Designing a nanobody against a YdhG-like protein

The target is a YdhG-like domain-containing protein from Micromonosporaceae, possibly a single domain of a larger chain.

Target sequence: MTDIDEYIARHLVEPQAAIVQAVRKLMAVNAPDSREVISRGSPAWQGNKLIAIVSRSKTHITLAFARGAEFTDPYGMLEGIGTTTRHVKLKKLSDVDNPVLAEYVRQAVALDKS

Starting nanobody: QVQLQESGGGLVQPGGSLRLSCAASGDFSRVNSVGWYRQAPGHQRELVAVKNSQGIALYTESVKGRFTISRDNARKMVYLQMNSLKPEDTAVYYCNALQAYYSDDDDGDDDYWGQGTQVTVSS

Co-folded model of the target and the binder:
Amino acid sequence: MTDIDEYIARHLVEPQAAIVQAVRKLMAVNAPDSREVISRGSPAWQGNKLIAIVSRSKTHITLAFARGAEFTDPYGMLEGIGTTTRHVKLKKLSDVDNPVLAEYVRQAVALDKS
Amino acid sequence: QVQLQESGGGLVQPGGSLRLSCAASGDFSRVNSVGWYRQAPGHQRELVAVKNSQGIALYTESVKGRFTISRDNARKMVYLQMNSLKPEDTAVYYCNALQAYYSDDDDGDDDYWGQGTQVTVSS
């Protein structure tokens, strides 16, 4: 049992639990060198620095990229007004299947390595 | 708000069984998960079992196959059936409820805890 398994069991119900499990798979495939952690009470992925973190809200799961402001984003899916962080909102399981998310993860990994 | 009251602890011999009960009052309909934790003297409180509102349960490895968490929504009760008890199960057992809080600007969770019930496994 991992800390993220405990988080999901305690804090989430469907569909949010399934969405977070799908994000774990997305990260395992596209950021295989990253480590799953709990950061500030939420599931997160750590490379050399923090790569991504999820959070729960009323209607969705937010997947936030710590350096998302540095992404090349011709797709227009990134939201946020912070200096460095950008996010996407995931309202249903199929939203995680969008191939744009895999591209964002690859950019996050490339930035973390630079 | 949720109030929790545990019962059913006591002294039992190794290999024995015990059933803990937790009576909930207040707004139980908003509870995301219920759980049991335990704390032995000199140790940190540890998760034993958790069950979400959709019926999915998770157990710590040392109790898998021996303990079962269950929930009776009609009676607002949470149970922990403990079988094949070992001396290392000796602890104070706490009932927990996690209530999700959603707002326009912030989401969070409120933990509610019972006062605990002692389980002692010894010959």

Residues are numbered sequentially along each chain, without an antibody numbering scheme. The site joins the target's N-terminal region, including the helical residues D5, E6, A9, R10 and H11 and the loop L12 to E14, with a strand and loop running from R56 to H60. Every structure and outcome here is computed, with no experiment to confirm it.

All mutations are in the binder. Each trial is made from, and compared with, the best design so far, called the incumbent.

1. What comes of combining S33→H, L98→Y and Y102→F? In the binder, S33 hydrogen-bonds to the backbone of target R10, L98 lies against target R10 and H11, and Y102 rests on target R56, S57 and K58. The set is computed to be unfavorable, and the starting design stays. The variant has no reliable placement on the target. Larger rings at 33 and 98 may crowd R10, but the three effects cannot be separated.

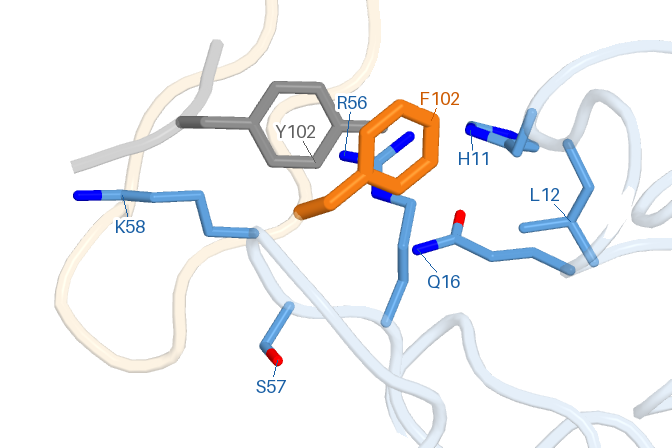
Y102→F near target R56, S57 and K58, overlaid on the earlier pose, with the old side chain gray, the new one orange and target residues blue. In every panel, a dashed line is a polar contact in that particular model; only those that persist from model to model count as bonds in the text.

2. How do L98→Q and G108→W fare together? L98 gives target R10 and H11 a nonpolar surface, while G108 only grazes target R56. This pair is computed to be unfavorable and is dropped. The binding geometry is uncertain. Glutamine may be too polar for the leucine's place, or tryptophan too bulky for a loop position that had no side chain.

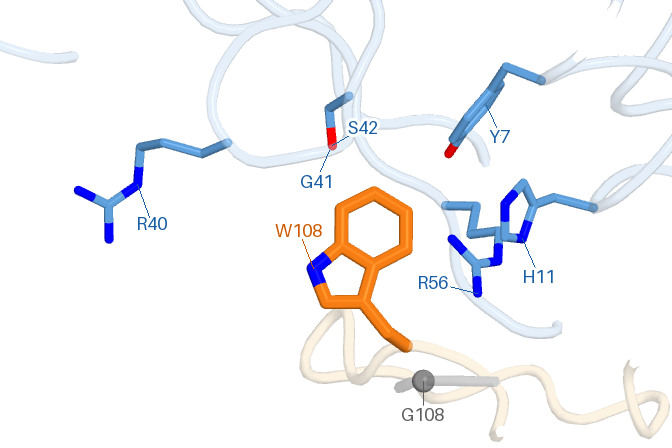
G108→W, with target residues including H11, R40 and R56.

3. What happens with two new acids, S33→E and N96→E? Both original residues hydrogen-bond to target R10, S33 through the arginine's backbone. The change is computed to be unfavorable, so the incumbent stands. No dependable pose emerges. Glutamate complements arginine in principle, but binder D111 already forms a salt bridge with R10, and longer acids nearby might crowd it or repel one another.

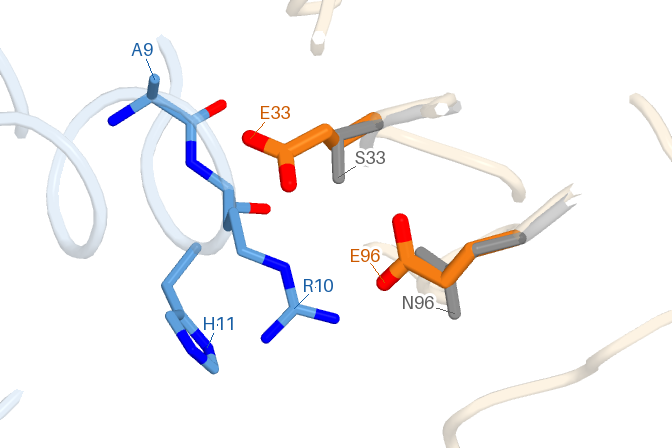
S33→E and N96→E beside target A9, R10 and H11, overlaid on the earlier pose.

4. What about V50→T, L58→R and L98→I? All three originals are nonpolar: V50 meets target A9 and R10, L58 covers target M1, D5 and A9, and L98 meets R10 and H11. The trio is computed to be unfavorable and is set aside. The complex is too uncertain to yield contacts. One possibility is that polar groups at 50 and 58 suit the surface around A9 poorly.

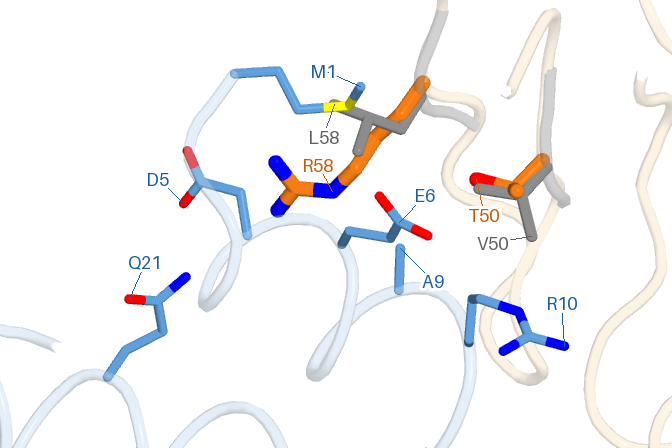
L58→R and V50→T near target M1, D5, A9 and R10, overlaid on the earlier pose.

5. What follows from S103→R and D107→P in CDR3? S103 has no lasting contact with the target, and D107 only brushes target R56 and S57. The pair is computed to be favorable and gives a new incumbent. P107 packs against R56, while R103 still has no consistent partner. Binder Y102 gains a hydrogen bond to R56, and binder D109 stops packing on target H11. Proline may steady the loop while offering R56 a nonpolar ring, although the two mutations are not tested apart.

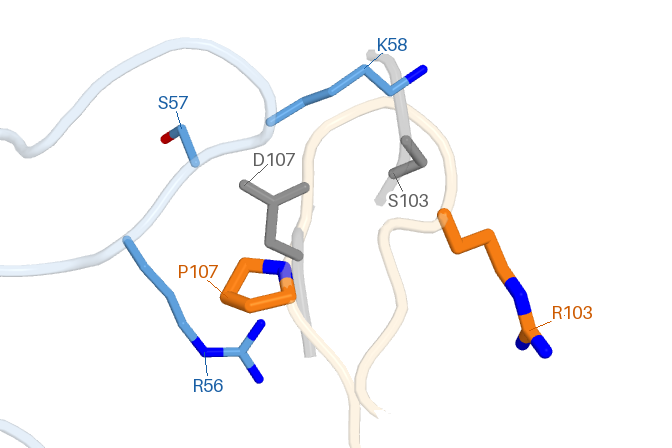
D107→P and S103→R, with target R56, S57 and K58.

6. What is the effect of Y102→I with D111→G? Y102 now lies along target R56 to K58, hydrogen-bonding to R56 and the S57 backbone, and D111 pairs with target R10. The result is computed to be strongly unfavorable, and neither mutation is kept. The variant cannot be placed with confidence. Removing an aromatic contact and a salt bridge together plausibly weakens the predicted hold on both halves of the site.

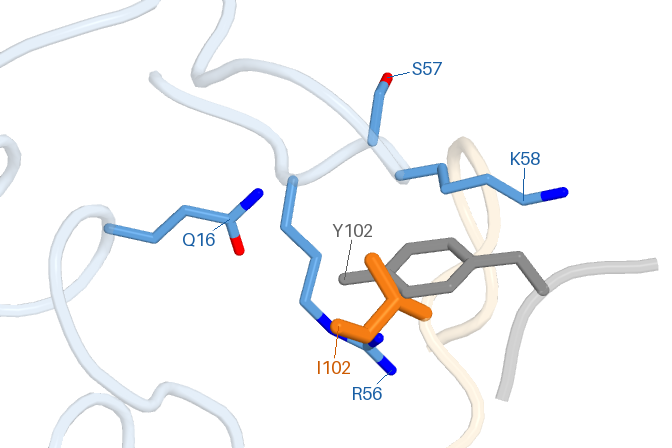
Y102→I near target Q16, R56, S57 and K58, overlaid on the earlier pose.

7. How does the binder respond to L98→V and D104→G? L98 sits against target R10 and H11, whereas D104 has no regular partner on the target. These mutations are computed to be unfavorable, leaving the trial 5 design in place. No trustworthy pose is available. The shorter valine may fail to reach the leucine's partners, though glycine could also alter the loop.

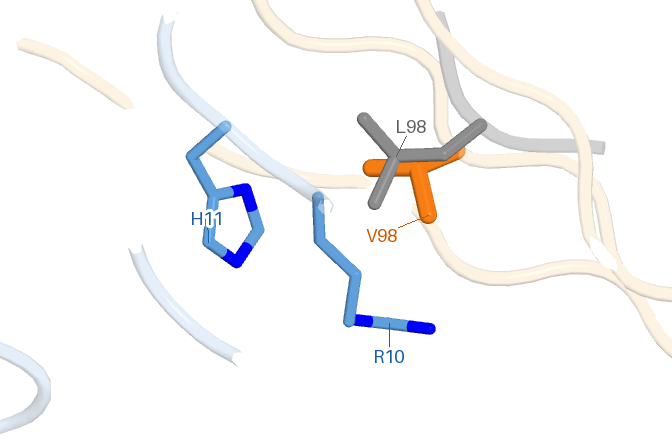
L98→V beside target R10 and H11.

8. What do N32→F and Q54→L bring? In the incumbent, N32 hydrogen-bonds to the backbone of target R10, and Q54 rests on target V13 and E14 with a hydrogen bond to the E14 backbone. The pair is computed to be unfavorable by a wide margin, and the incumbent remains. Both side chains lose their ability to hydrogen-bond, but with the pose unresolved, no contacts explain the result.

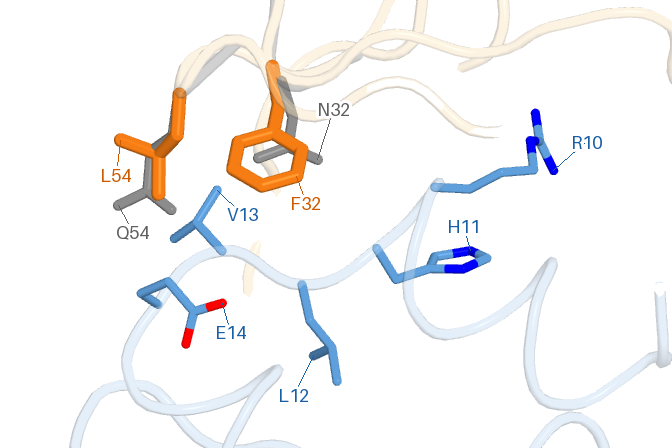
N32→F and Q54→L along target R10 to E14, overlaid on the earlier pose.

9. And if N32→F and Q54→L are joined by A100→V? N32 and Q54 start with the same backbone hydrogen bonds, and A100 lies at the fringe of target H11 and R56. This combination is computed to be strongly favorable, and all three are carried forward. F32 spreads across target R10, H11, L12 and V13, L54 packs on V13 and E14, and V100 meets H11. New hydrogen bonds join binder N52 to the target A9 backbone, binder Y102 to target Q16, and the backbones of binder D105 and target K58. Binder Y102 and G108 give up their contacts with R56.

Only A100→V distinguishes this from trial 8, so valine makes the difference in this background. It may fill space beside H11 and settle a pose in which the phenylalanine fits. Whether it would help alone is unknown.

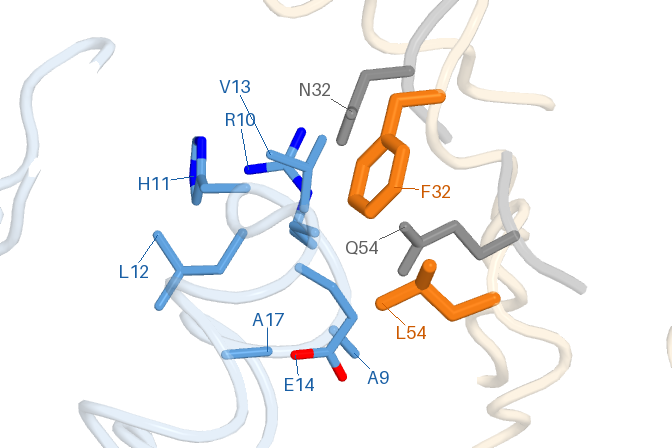
N32→F and Q54→L, with target A9 to E14 and A17.

10. Where do I56→N and Y102→F lead? Binder I56 makes only glancing contact with target A9, while Y102 hydrogen-bonds to target Q16 and packs on S57 and K58. The change is computed to be strongly unfavorable and is discarded. Its pose is uncertain. Phenylalanine lacks the hydroxyl available for bonding to Q16, a plausible cause, though asparagine at 56 may contribute.

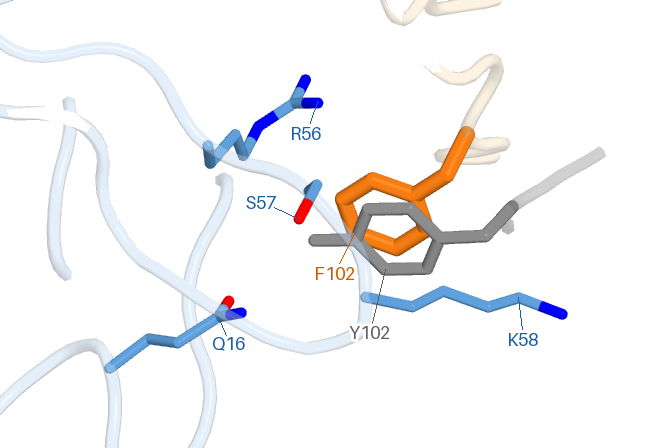
Y102→F near target Q16, R56, S57 and K58.

11. What should we expect of L54→Y and D104→G? L54 lies on target V13 and E14, and D104 just reaches target K58. The two are computed to be favorable, and the variant becomes the incumbent. Y54 keeps the packing and restores the hydrogen bond to the E14 backbone that glutamine once made, while G104 stays marginal to K58. Tyrosine's mix of broad ring and polar tip is the likelier reason, but added loop flexibility from glycine cannot be excluded.

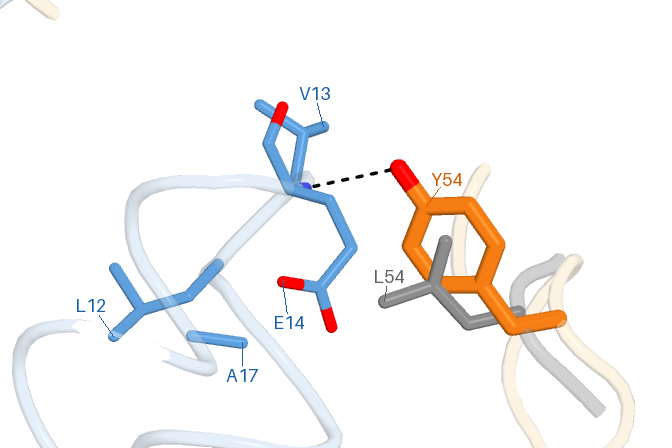
L54→Y with target L12, V13, E14 and A17.

12. How does the interface take L98→F, Y102→L and D111→Y? L98 packs on target R10 and H11, Y102 links target Q16 with S57 and K58, and D111 supplies the salt bridge to R10. Together they are computed to be strongly unfavorable, so the incumbent holds. No credible arrangement is found. Rings at 98 and 111 may overfill the space around R10, which also loses its charge partner, and leucine cannot replace the hydrogen bond to Q16.

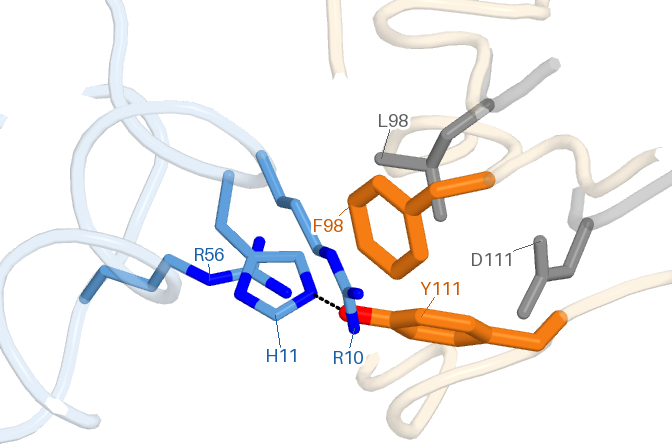
L98→F and D111→Y beside target R10, H11 and R56.

13. What results from N52→F, Y59→I and D105→S? Binder N52 hydrogen-bonds to the target A9 backbone, and binder Y59 skims target M1. D105 packs on target S57 and hydrogen-bonds to K58 and T59. This set is computed to be strongly unfavorable and is not retained. The binder adopts a different pose, with F52 against target R40 and I53, and neither I59 nor S105 in stable contact. Losing polar anchors on both sides of the site may be what releases the earlier orientation.

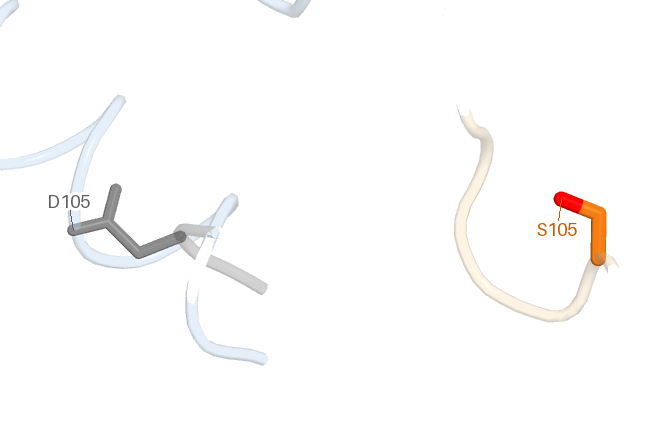
D105→S, with the old binder overlaid on the new pose and no target residue near enough to draw.

14. What do N96→G and P107→Q do? N96 hydrogen-bonds to target R10, and P107 leans on target R56. The outcome is computed to be strongly unfavorable, and the incumbent is unchanged. G96 has no steady contact. Q107 bonds to the target H11 backbone and packs on R56 and S57, but binder V100 leaves H11, Y102 loses Q16, and D105 no longer packs on S57. The glutamine's new contacts apparently fail to offset a lost R10 bond and a shifted CDR3.

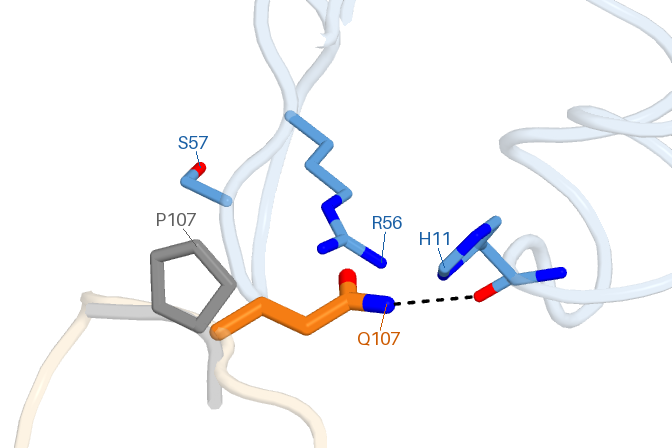
P107→Q with target H11, R56 and S57.

15. How do F32→H and Y102→I compare with the incumbent? F32 covers target R10 to V13, and Y102 touches target Q16, S57 and K58. They are computed to be unfavorable by a large margin and are left behind. H32 bonds to the target A9 and L12 backbones but packs only on V13, and I102 retains only K58. Binder D109 gains packing on H11, while L98 loses it and D105 loses its bonds to target T59. Broad aromatic coverage seems to matter more here than the added hydrogen bonds.

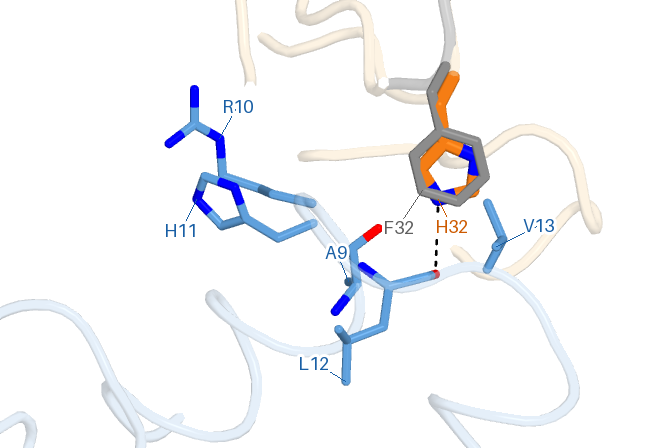
F32→H beside target A9 to V13.

16. What happens with Y59→L and Y102→H? Binder Y59 is at the very edge of target M1, and Y102 reaches target Q16 while resting on S57 and K58. The pair is computed to be strongly unfavorable, and the incumbent stays. L59 remains peripheral, and H102 keeps the packing but misses Q16. Binder P107 gains contact with S57, but D105 stops packing there and L98 parts from R10 and H11. Histidine may be too short to hold CDR3 as tyrosine does, though the change at 59 could share responsibility.

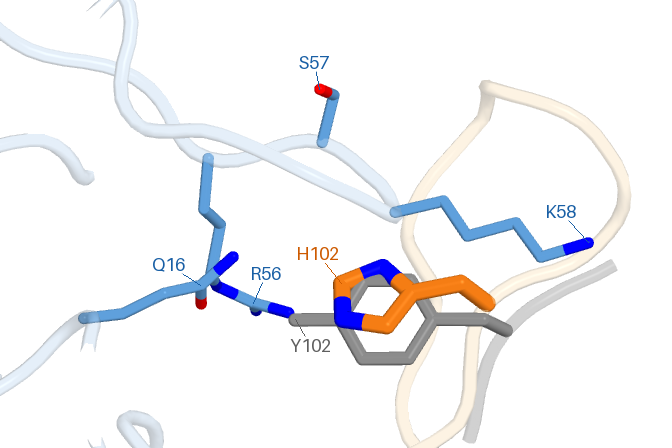
Y102→H near target Q16, R56, S57 and K58.

The best design overall comes from trial 11. Relative to the start it carries N32→F, Q54→Y, A100→V, S103→R, D104→G and D107→P, a set computed to be strongly favorable, and its interface is predicted with confidence.

Final nanobody: QVQLQESGGGLVQPGGSLRLSCAASGDFSRVFSVGWYRQAPGHQRELVAVKNSYGIALYTESVKGRFTISRDNARKMVYLQMNSLKPEDTAVYYCNALQVYYRGDDPGDDDYWGQGTQVTVSS

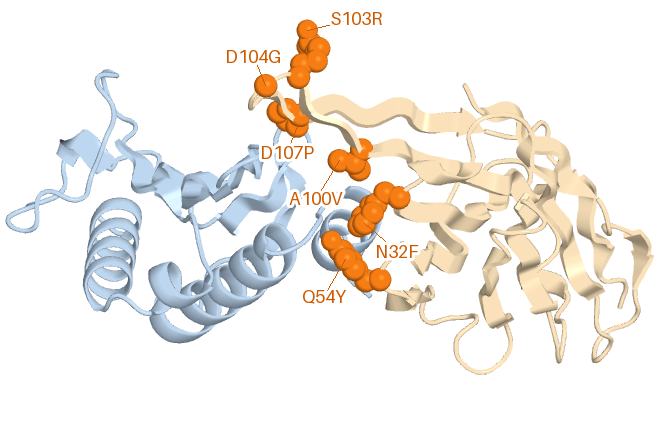
The whole final complex, with the target pale blue, the binder pale orange and side chains that differ from the start as orange spheres.

What does this target want from a binder? The predictions favor surrounding target R10 with compact polar groups at binder S33 and N96, the hydroxyl of Y37 and an acid at D111. They favor nonpolar cover from F32, L98 and V100 around target H11, from L47 and L58 near target M1, and a tyrosine at 54 over target V13 and E14. Binder N52 adds a hydrogen bond to the target A9 backbone.

Toward the other half of the site, they favor Y102 spanning target Q16, S57 and K58, D105 hydrogen-bonding to K58 and T59, and P107 and the acidic D109 against R56.

The predictions discourage crowding R10, removing its polar partners, or trading aromatic coverage for extra hydrogen bonds. Every variant that replaces L98 or Y102 is computed to be unfavorable, although each also carries other mutations. Combinations deserve to be judged whole, since F32 and L54 are favored only once V100 accompanies them.